User: My starting design is an antibody Fv against a GntR family transcriptional regulator from Eubacteriales.

Target: MFSIDFRNPKPIYEQLSDSIEKLAIKGILKPDEQLPSVRQLAMELSINPNTIQRAYTALESKGITYSVKGRGSFICPNCKDAINNRLENIKNEIQKLVYEARDIGATDDLISSWIK

Starting design: VH: DVQLQESGPSLVKPSQTLSLTCSVTGDYIRSGEWSWIRKFPGNRLEYMGYVLDPDDTDYNPSLKSRISITRDTSKNQYYLDLNSVTTEDTATYYCANDDRPYWGQGTLVTVSA VL: DIVLTQSPATLSVTPGNSVSLSCRASQSIDKILHWYQQKSHESPRLLIKYASKLESGIPSRFRGRGRGTRFRLSINSVETEDFGMYFCQQNDEQPYTFGGGTKLEIK

A model of the two together, with the target as the first chain:
């Protein structure tokens, strides 16, 4: 299910957290579904358990998962709030880049041509 | 192919700082947990610590007041600084990756007056 | 700190015979134990990850077993290139630790 690309400069824990996030958004990982334990996933992927823990911590901070002490990590029931927050952040970054492009002389027609 | 190469002085005087560089080719140091491990005379191995992202380091408690592990992603290098060395710090120093089975060749550092 | 105790400290064997090396952890580490071989003037070479997963390129005469606190490395029909030091290592709990090693030598 998960693959790690060692030639990719993105940190391994980010590759893993991004993969799990995508599966949750697509509904392949269902609400309240339990993720594999840190130890189990580390053994399956043959990578350091600390790297798995970093990925799980990142997912929780993004609101994709929640943890229950002694029981593990679970997919949050409503990933739509996390998606909406991420889309709003992306919107803000796009607006910053558009303002920068206008400041150096890009026309609205030129900027609009980049979206398609 | 991934290669790790340690570099630095082979002789350091007591009370000085031991500084080593690990140069990595064939992989990106942003992409894993990168560590320093040393082997004492008598074949005892000691895990010294790692760096993973600038904010995520952890050091062996036996060294934590003296050790710093840092990185420079633009050079694809990471570094060991060990302060206030004594003759007890004489060892072969290895850089290694904790996620993949790559170790450097090792460099012997002798601490002597 | 998790202490890994390896026994025996030295194991003398005639090539062709089989051996078993022991590693004992001071607390349960599940299967989070790895075996390294180190020959004179070389860096450690990973043989087995997670107690029993043989690394690519390592001969099938090497076999690992164990879970919890007791682990073994077996070498069936020892070959002359197998002589050297063997270390177990855990990375279940920081600080990561190594065993004291077993020296495998020719009888």
């Amino acid at each position: 299910m998960f693959s790690i690309d060692f030639r990719n400069p993105k940190p391994i824990y980010e590759q893993l957290s991004d993969s799990i996030e995508k599966l949750a958004i697509k509904g392949i990982l269902k609400p309240d579904e339990q993720l594999p334990s840190v130890r189990q996933l580390a053994m399956e992927l043959s990578i350091n358990p600390n790297t798995i823990q970093r990925a799980y911590t990142a997912l929780e901070s993004k609101g994709i998962t929640y943890s229950v002490k002694g029981r593990g990590s679970f997919i949050c029931p409503n990933c739509k709030d996390a998606i909406n927050n991420r889309l709003e952040n992306i919107k803000n970054e796009i607006q910053k880049l558009v303002y920068e492009a206008r400041d150096i002389g890009a026309t609205d027609d030129l900027i609009s041509s980049w979206i398609k | 192919d991934v290669q790790l190469q340690e570099s630095g002085p082979s002789l350091v005087k007591p009370s000085q700082t031991l500084s080593l560089t690990c140069s990595v080719t064939g992989d990106y140091i942003r992409s894993g947990e990168w560590s320093w491990i040393r082997k004492f005379p008598g074949n005892r191995l000691e895990y010294m610590g790692y760096v993973l992202d600038p904010d995520d380091t952890d050091y062996n408690p036996s060294l934590k007041s003296r050790i710093s592990i840092t990185r420079d992603t633009s050079k694809n290098q990471y570094y060991l600084d060990l302060n206030s060395v004594t003759t007890e710090d004489t060892a072969t120093y290895y850089c290694a990756n904790d996620d993949r089975p790559y170790w450097g060749q090792g460099t012997l550092v002798t601490v002597s007056a | 700190d998790i202490v890994l105790t390896q026994s025996p400290a030295t194991l003398s064997v005639t090539p062709g015979n089989s051996v078993s090396l022991s590693c004992r952890a001071s607390q349960s580490i599940d299967k989070i134990l790895h075996w390294y071989q180190q020959k004179s003037h070389e860096s450690p070479r990973l043989l087995i990850k997670y107690a029993s997963k043989l690394e690519s390129g390592i001969p099938s005469r090497f076999r690992g077993r164990g879970r919890g606190t007791r682990f073994r490395l077996s070498i069936n029909s020892v070959e002359t290139e197998d002589f050297g030091m063997y270390f177990c290592q855990q990375n279940d709990e920081q600080p990561y630790t190594f065993g004291g090693g077993t020296k495998l030598e020719i009888k």

How does it sit?

Expert: Binder residues are marked HC (heavy chain) or LC (light chain), unmarked residues are the target's, and numbering is sequential along each chain. HC Tyr28 and HC Arg100 rest on Pro9 and Phe6 in a target loop. HC Glu33, HC Asp99 and LC Tyr96 hydrogen-bond around Asn48, while binder aspartates pair with Arg39 and Arg54. All structures and effects here come from a prediction model, so real binding may differ.

User: What does the first round, HC E33N and R100T with LC N91S and D92Y, do?

Expert: It is predicted to weaken binding greatly, leaving no reliable pose. HC Glu33's bonds to Asn48 and Asn50 and LC Asp92's salt bridge to Arg39 are at stake, but no single change can be blamed.

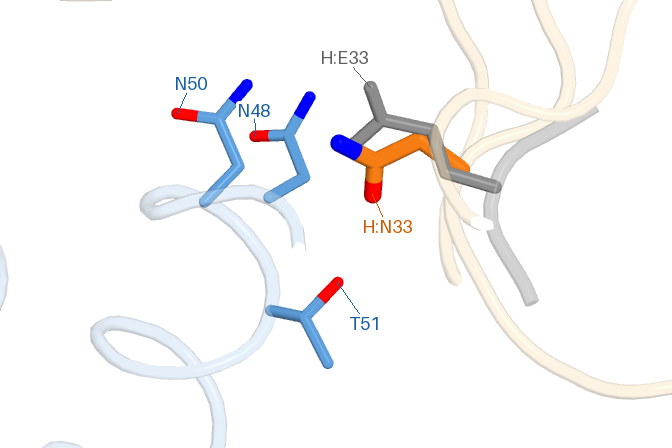
HC E33N near Asn48, Asn50 and Thr51, with the old side chain gray, the new orange and target residues blue. In every panel, a dashed line is a polar contact in that particular model; the text counts only contacts that most of the models share.

User: And HC D98S, in CDR-H3?

Expert: The predicted effect is negative. Both side chains only graze Asn48, so the contacts don't explain it.

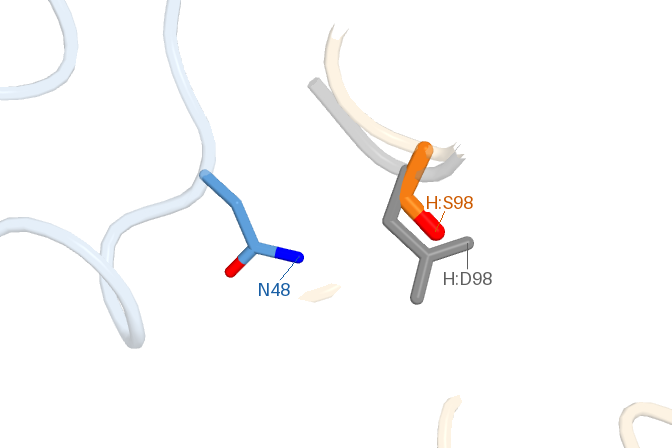
HC D98S beside Asn48.

User: What about HC Y28F, in CDR-H1?

Expert: Predicted binding is essentially unchanged. Either ring lies against Pro9, suggesting the hydroxyl adds little in this pose. The tyrosine stays.

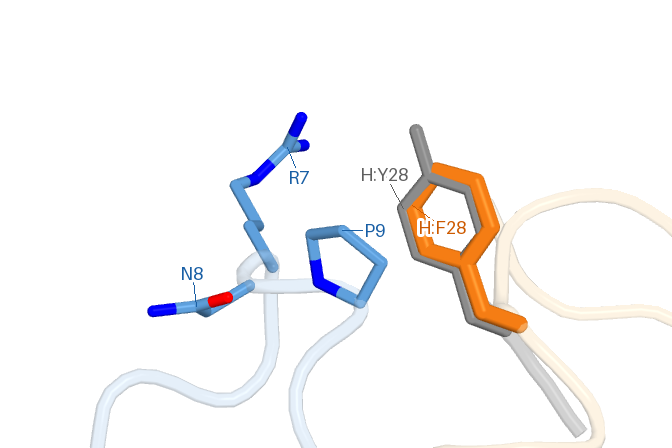
HC Y28F beside Arg7, Asn8 and Pro9.

User: HC D27E and D99F with LC D92N and Y96A?

Expert: The predicted effect is strongly negative, with no dependable pose. In CDR-H3, HC Asp99 bonds to Thr51 and the Asn48 backbone, which a phenylalanine side chain cannot do. Losing LC Tyr96's hydroxyl and LC Asp92's charge may also matter.

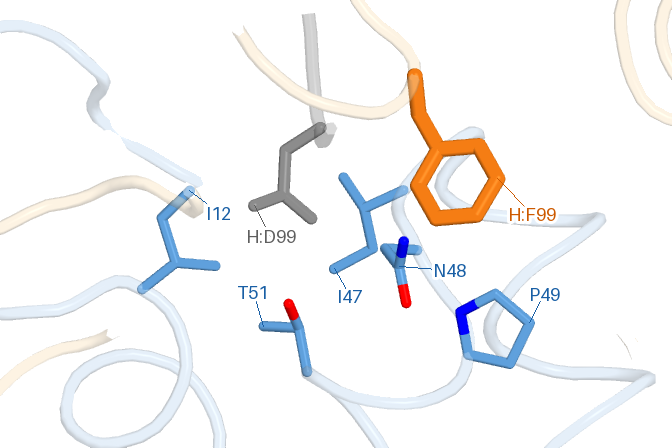
HC D99F laid onto the earlier pose, near Ile12, Asn48 and Thr51.

User: HC R30V and G32D with LC Y50P and Q94Y?

Expert: These are predicted to strengthen binding, and all enter the working design. In CDR-H1, HC Val30 packs against Pro9 and Pro11, which arginine only brushed, and HC Asp32 gains a bond to the Ile12 backbone. A compact nonpolar side chain plausibly suits those proline rings. LC Pro50 keeps Met43 and Ser46 but gives up Ala42 and Ile47, while LC Tyr94 finds no steady partner. The whole pose shifts, so credit cannot be assigned.

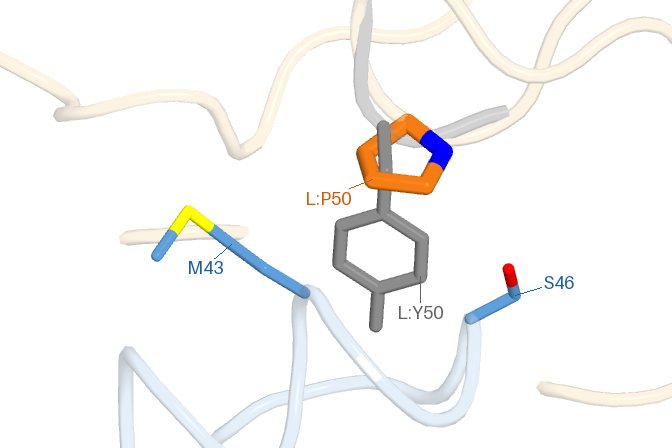
LC Y50P near Met43 and Ser46, with the old binder laid onto the new pose.

User: LC N91S alone, in CDR-L3?

Expert: The predicted effect is positive, and the change is kept. Serine touches and bonds to Asn48 as asparagine did, while HC Asp99 and LC Lys49 gain bonds to it. The smaller side chain may let these neighbors settle closer.

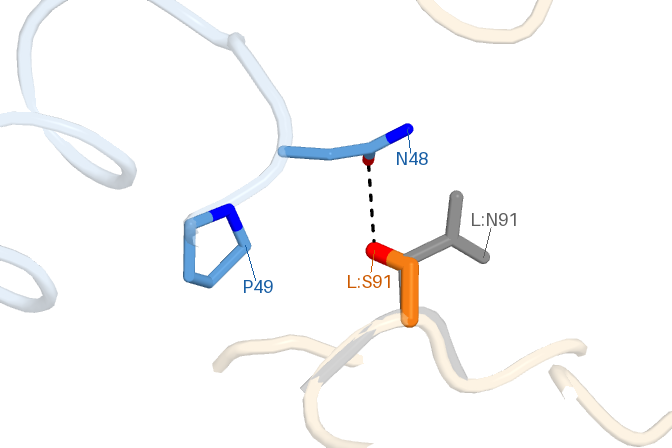
LC N91S beside Asn48 and Pro49.

User: HC I29V, L52F and D98N with LC E55Q?

Expert: This round is predicted to strengthen binding and becomes the working design. In CDR-H2, HC Phe52 keeps leucine's contact with Arg54 and adds Tyr13, perhaps because a broad ring can span both. LC Gln55 gains a bond to Ser46 as LC Lys53 loses one. HC Asn98 retains a backbone hydrogen bond with Asn48, and HC Val29 makes no lasting contact. No change is isolated.

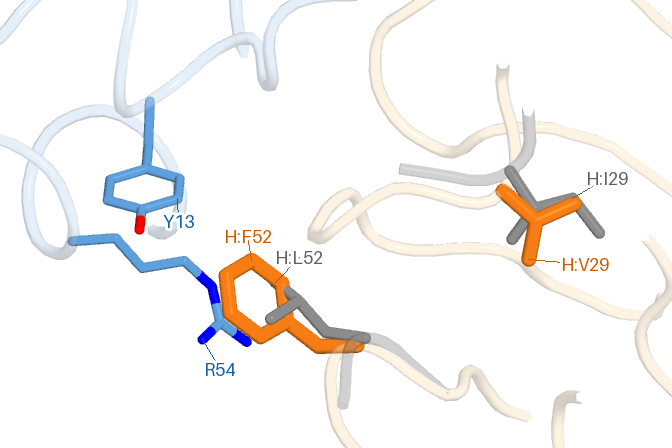
HC L52F and I29V, with Tyr13 and Arg54.

User: How about HC D27W and R100N with LC K49D and P50M?

Expert: Binding is predicted to weaken sharply, and the pose becomes uncertain. In the working design, CDR-H3's HC Arg100 bonds to the backbone of Phe6, Asn8 and Lys10, a reach asparagine probably lacks. Reversing the charge of framework residue LC Lys49 may also cost its bond to Asn48.

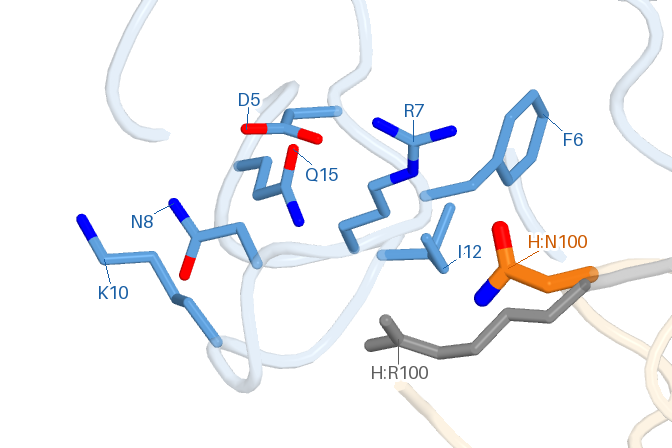
HC R100N laid onto the earlier pose, near Phe6, Asn8 and Lys10.

User: HC Y28V, E33Y and R100Y with LC I32R?

Expert: A large negative effect is predicted, without a trustworthy pose. Tyrosine cannot reproduce HC Glu33's salt bridge to Arg54 or HC Arg100's several hydrogen-bond donors. LC I32R also puts a charge where isoleucine meets nonpolar Pro49.

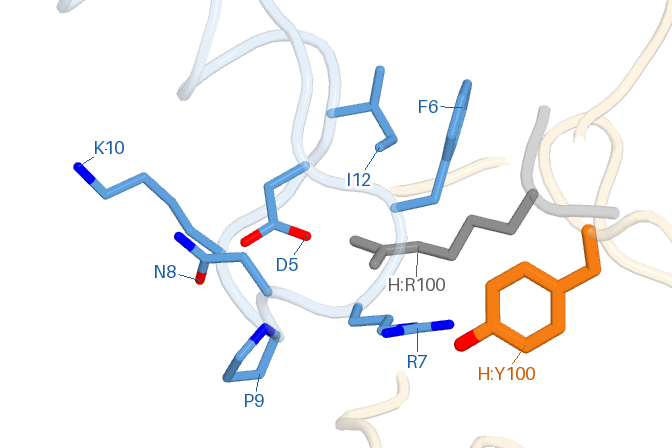
HC R100Y laid onto the earlier pose, near Phe6, Lys10 and Ile12.

User: HC D32N and Y102L with LC D30E and Y94R?

Expert: They are predicted to weaken binding substantially. HC Asn32 and LC Glu30 preserve their predecessors' contacts, and HC Tyr102 was only marginally involved. However, LC Tyr94, which by now bonds to Asn50, becomes an arginine close to Arg54. Repulsion is a plausible cause, and HC Asn98 and HC Asp99 also lose bonds to Asn48.

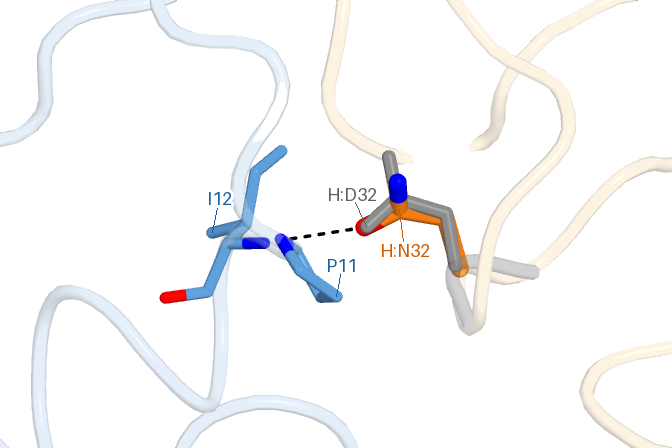
HC D32N beside Pro11 and Ile12.

User: HC V30W, F52W and R100V with LC Y96T?

Expert: The predicted effect is heavily negative, and no clear pose emerges. Valine's side chain cannot make HC Arg100's hydrogen bonds, and the tryptophans may crowd Pro11 and Tyr13, though the causes cannot be separated.

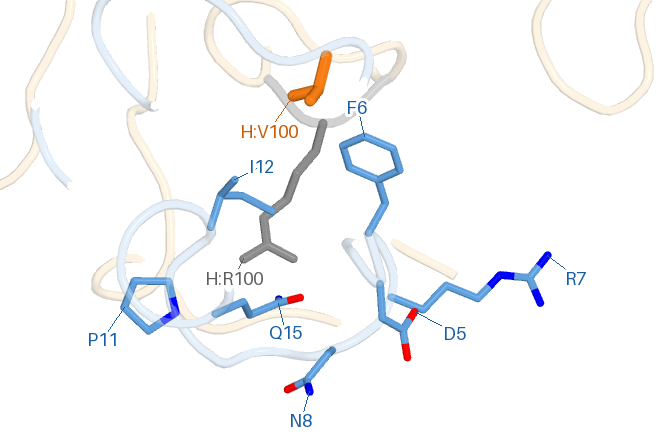
HC R100V laid onto the earlier pose, near Phe6, Asn8 and Ile12.

User: HC V30R with LC P50Y, Y94Q and Y96L?

Expert: This set, mostly reversions, is predicted to weaken binding greatly. LC Tyr50 touches more of the target than proline does, but LC Gln94 loses the bond to Asn50, LC Leu96 leaves Asn48, and HC Asp99 drops a bond there. Extra packing in CDR-L2 apparently cannot offset the losses.

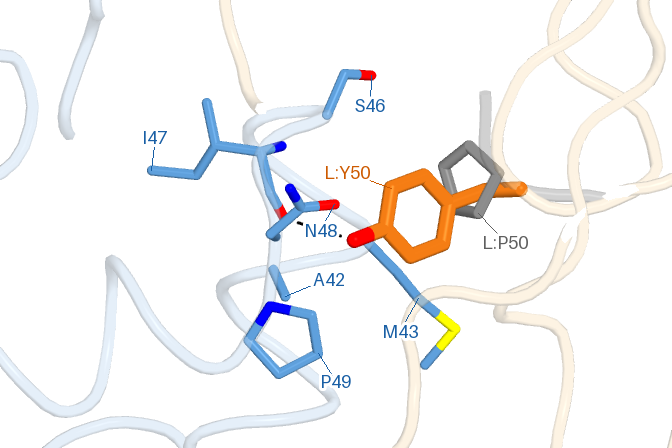
LC P50Y beside Ala42, Met43, Ser46 and Ile47.

User: HC D32W with LC D92Q, Y94N and Y96L?

Expert: The predicted effect is strongly negative, with the binder's placement unresolved. Tryptophan may be too bulky where HC Asp32 meets the Ile12 backbone, and CDR-L3's contacts with Arg39, Asn50 and Asn48 are all put at risk.

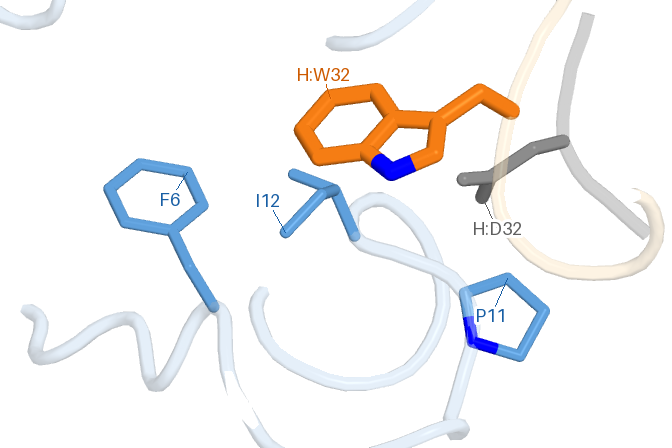
HC D32W near Phe6, Pro11 and Ile12.

User: What does HC S31F do in CDR-H1?

Expert: It is predicted to weaken binding. Phenylalanine touches Pro11 as serine does, but HC Val30 loses Pro11 and HC Pro101 loses Phe6. Although HC Val29 gains contact with Pro9 and Pro11, the larger ring seems to unsettle the fit.

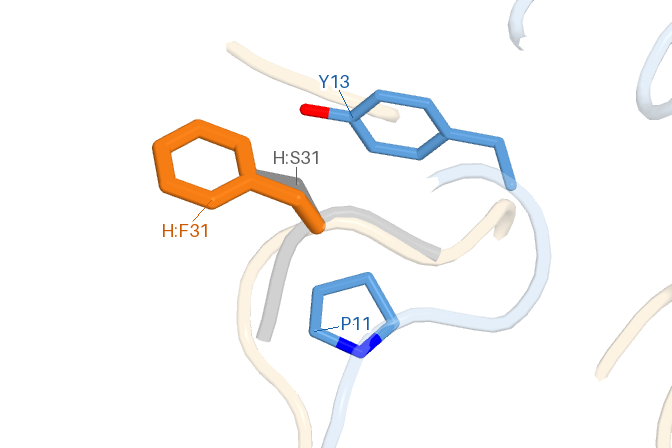
HC S31F beside Pro11 and Tyr13.

User: HC D32Y, Y50F and P101I with LC D30T?

Expert: Predicted binding weakens sharply, with no credible pose. Bulk again replaces HC Asp32, and HC Y50F removes the hydroxyl from a residue that bonds to Arg54. Altered packing against Phe6 and Arg39 could contribute too.

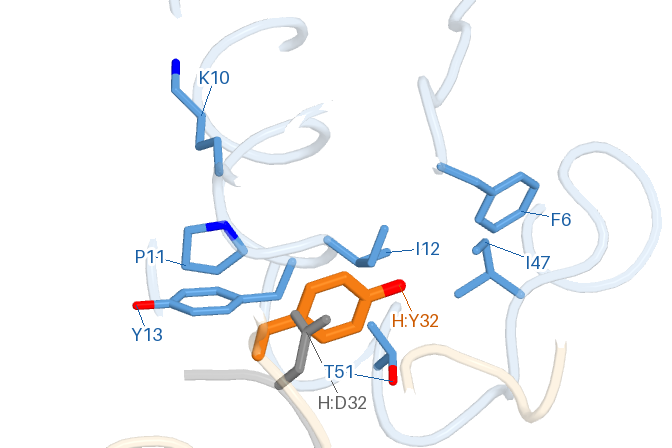
HC D32Y laid onto the earlier pose, near Pro11, Ile12 and Tyr13.

User: Which design comes out best?

Expert: The working design from round seven, predicted to bind far more strongly than the start and with a confidently modelled interface. It carries HC I29V, R30V, G32D, L52F and D98N, plus LC Y50P, E55Q, N91S and Q94Y.

Final design: VH: DVQLQESGPSLVKPSQTLSLTCSVTGDYVVSDEWSWIRKFPGNRLEYMGYVFDPDDTDYNPSLKSRISITRDTSKNQYYLDLNSVTTEDTATYYCANNDRPYWGQGTLVTVSA VL: DIVLTQSPATLSVTPGNSVSLSCRASQSIDKILHWYQQKSHESPRLLIKPASKLQSGIPSRFRGRGRGTRFRLSINSVETEDFGMYFCQQSDEYPYTFGGGTKLEIK

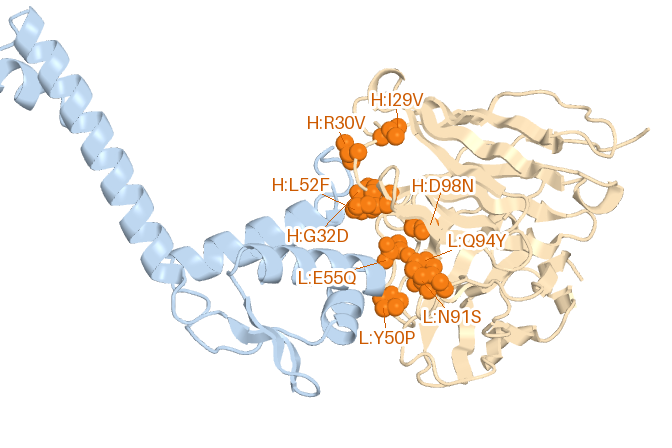
The final complex, target pale blue and binder pale orange, with side chains that differ from the start as orange spheres.

User: So what does this target want from a binder?

Expert: The predictions favor a polar network around Asn48, Asn50 and Thr51, built from HC Asp99, LC Lys49, a small LC Ser91 and LC Tyr94, with LC Tyr96 packed alongside. The backbone from Phe6 to Ile12 suits a long hydrogen-bond donor, HC Arg100, and a short acceptor, HC Asp32, with compact HC Val30 and HC Ser31 against Pro11. The target's arginines suit acids: HC Glu33 and HC Asp56 for Arg54, and LC Asp92 for Arg39. Aromatic HC Phe52 spans Tyr13 and Arg54.

The predictions disfavor replacing HC Arg100 or LC Tyr96, large rings at HC positions 30 to 32, serine at HC 98, and positive charge near Arg54. Of these preferences, only those at HC 31, HC 98 and LC 91 rest on single changes; the others are inferred from contacts and grouped changes.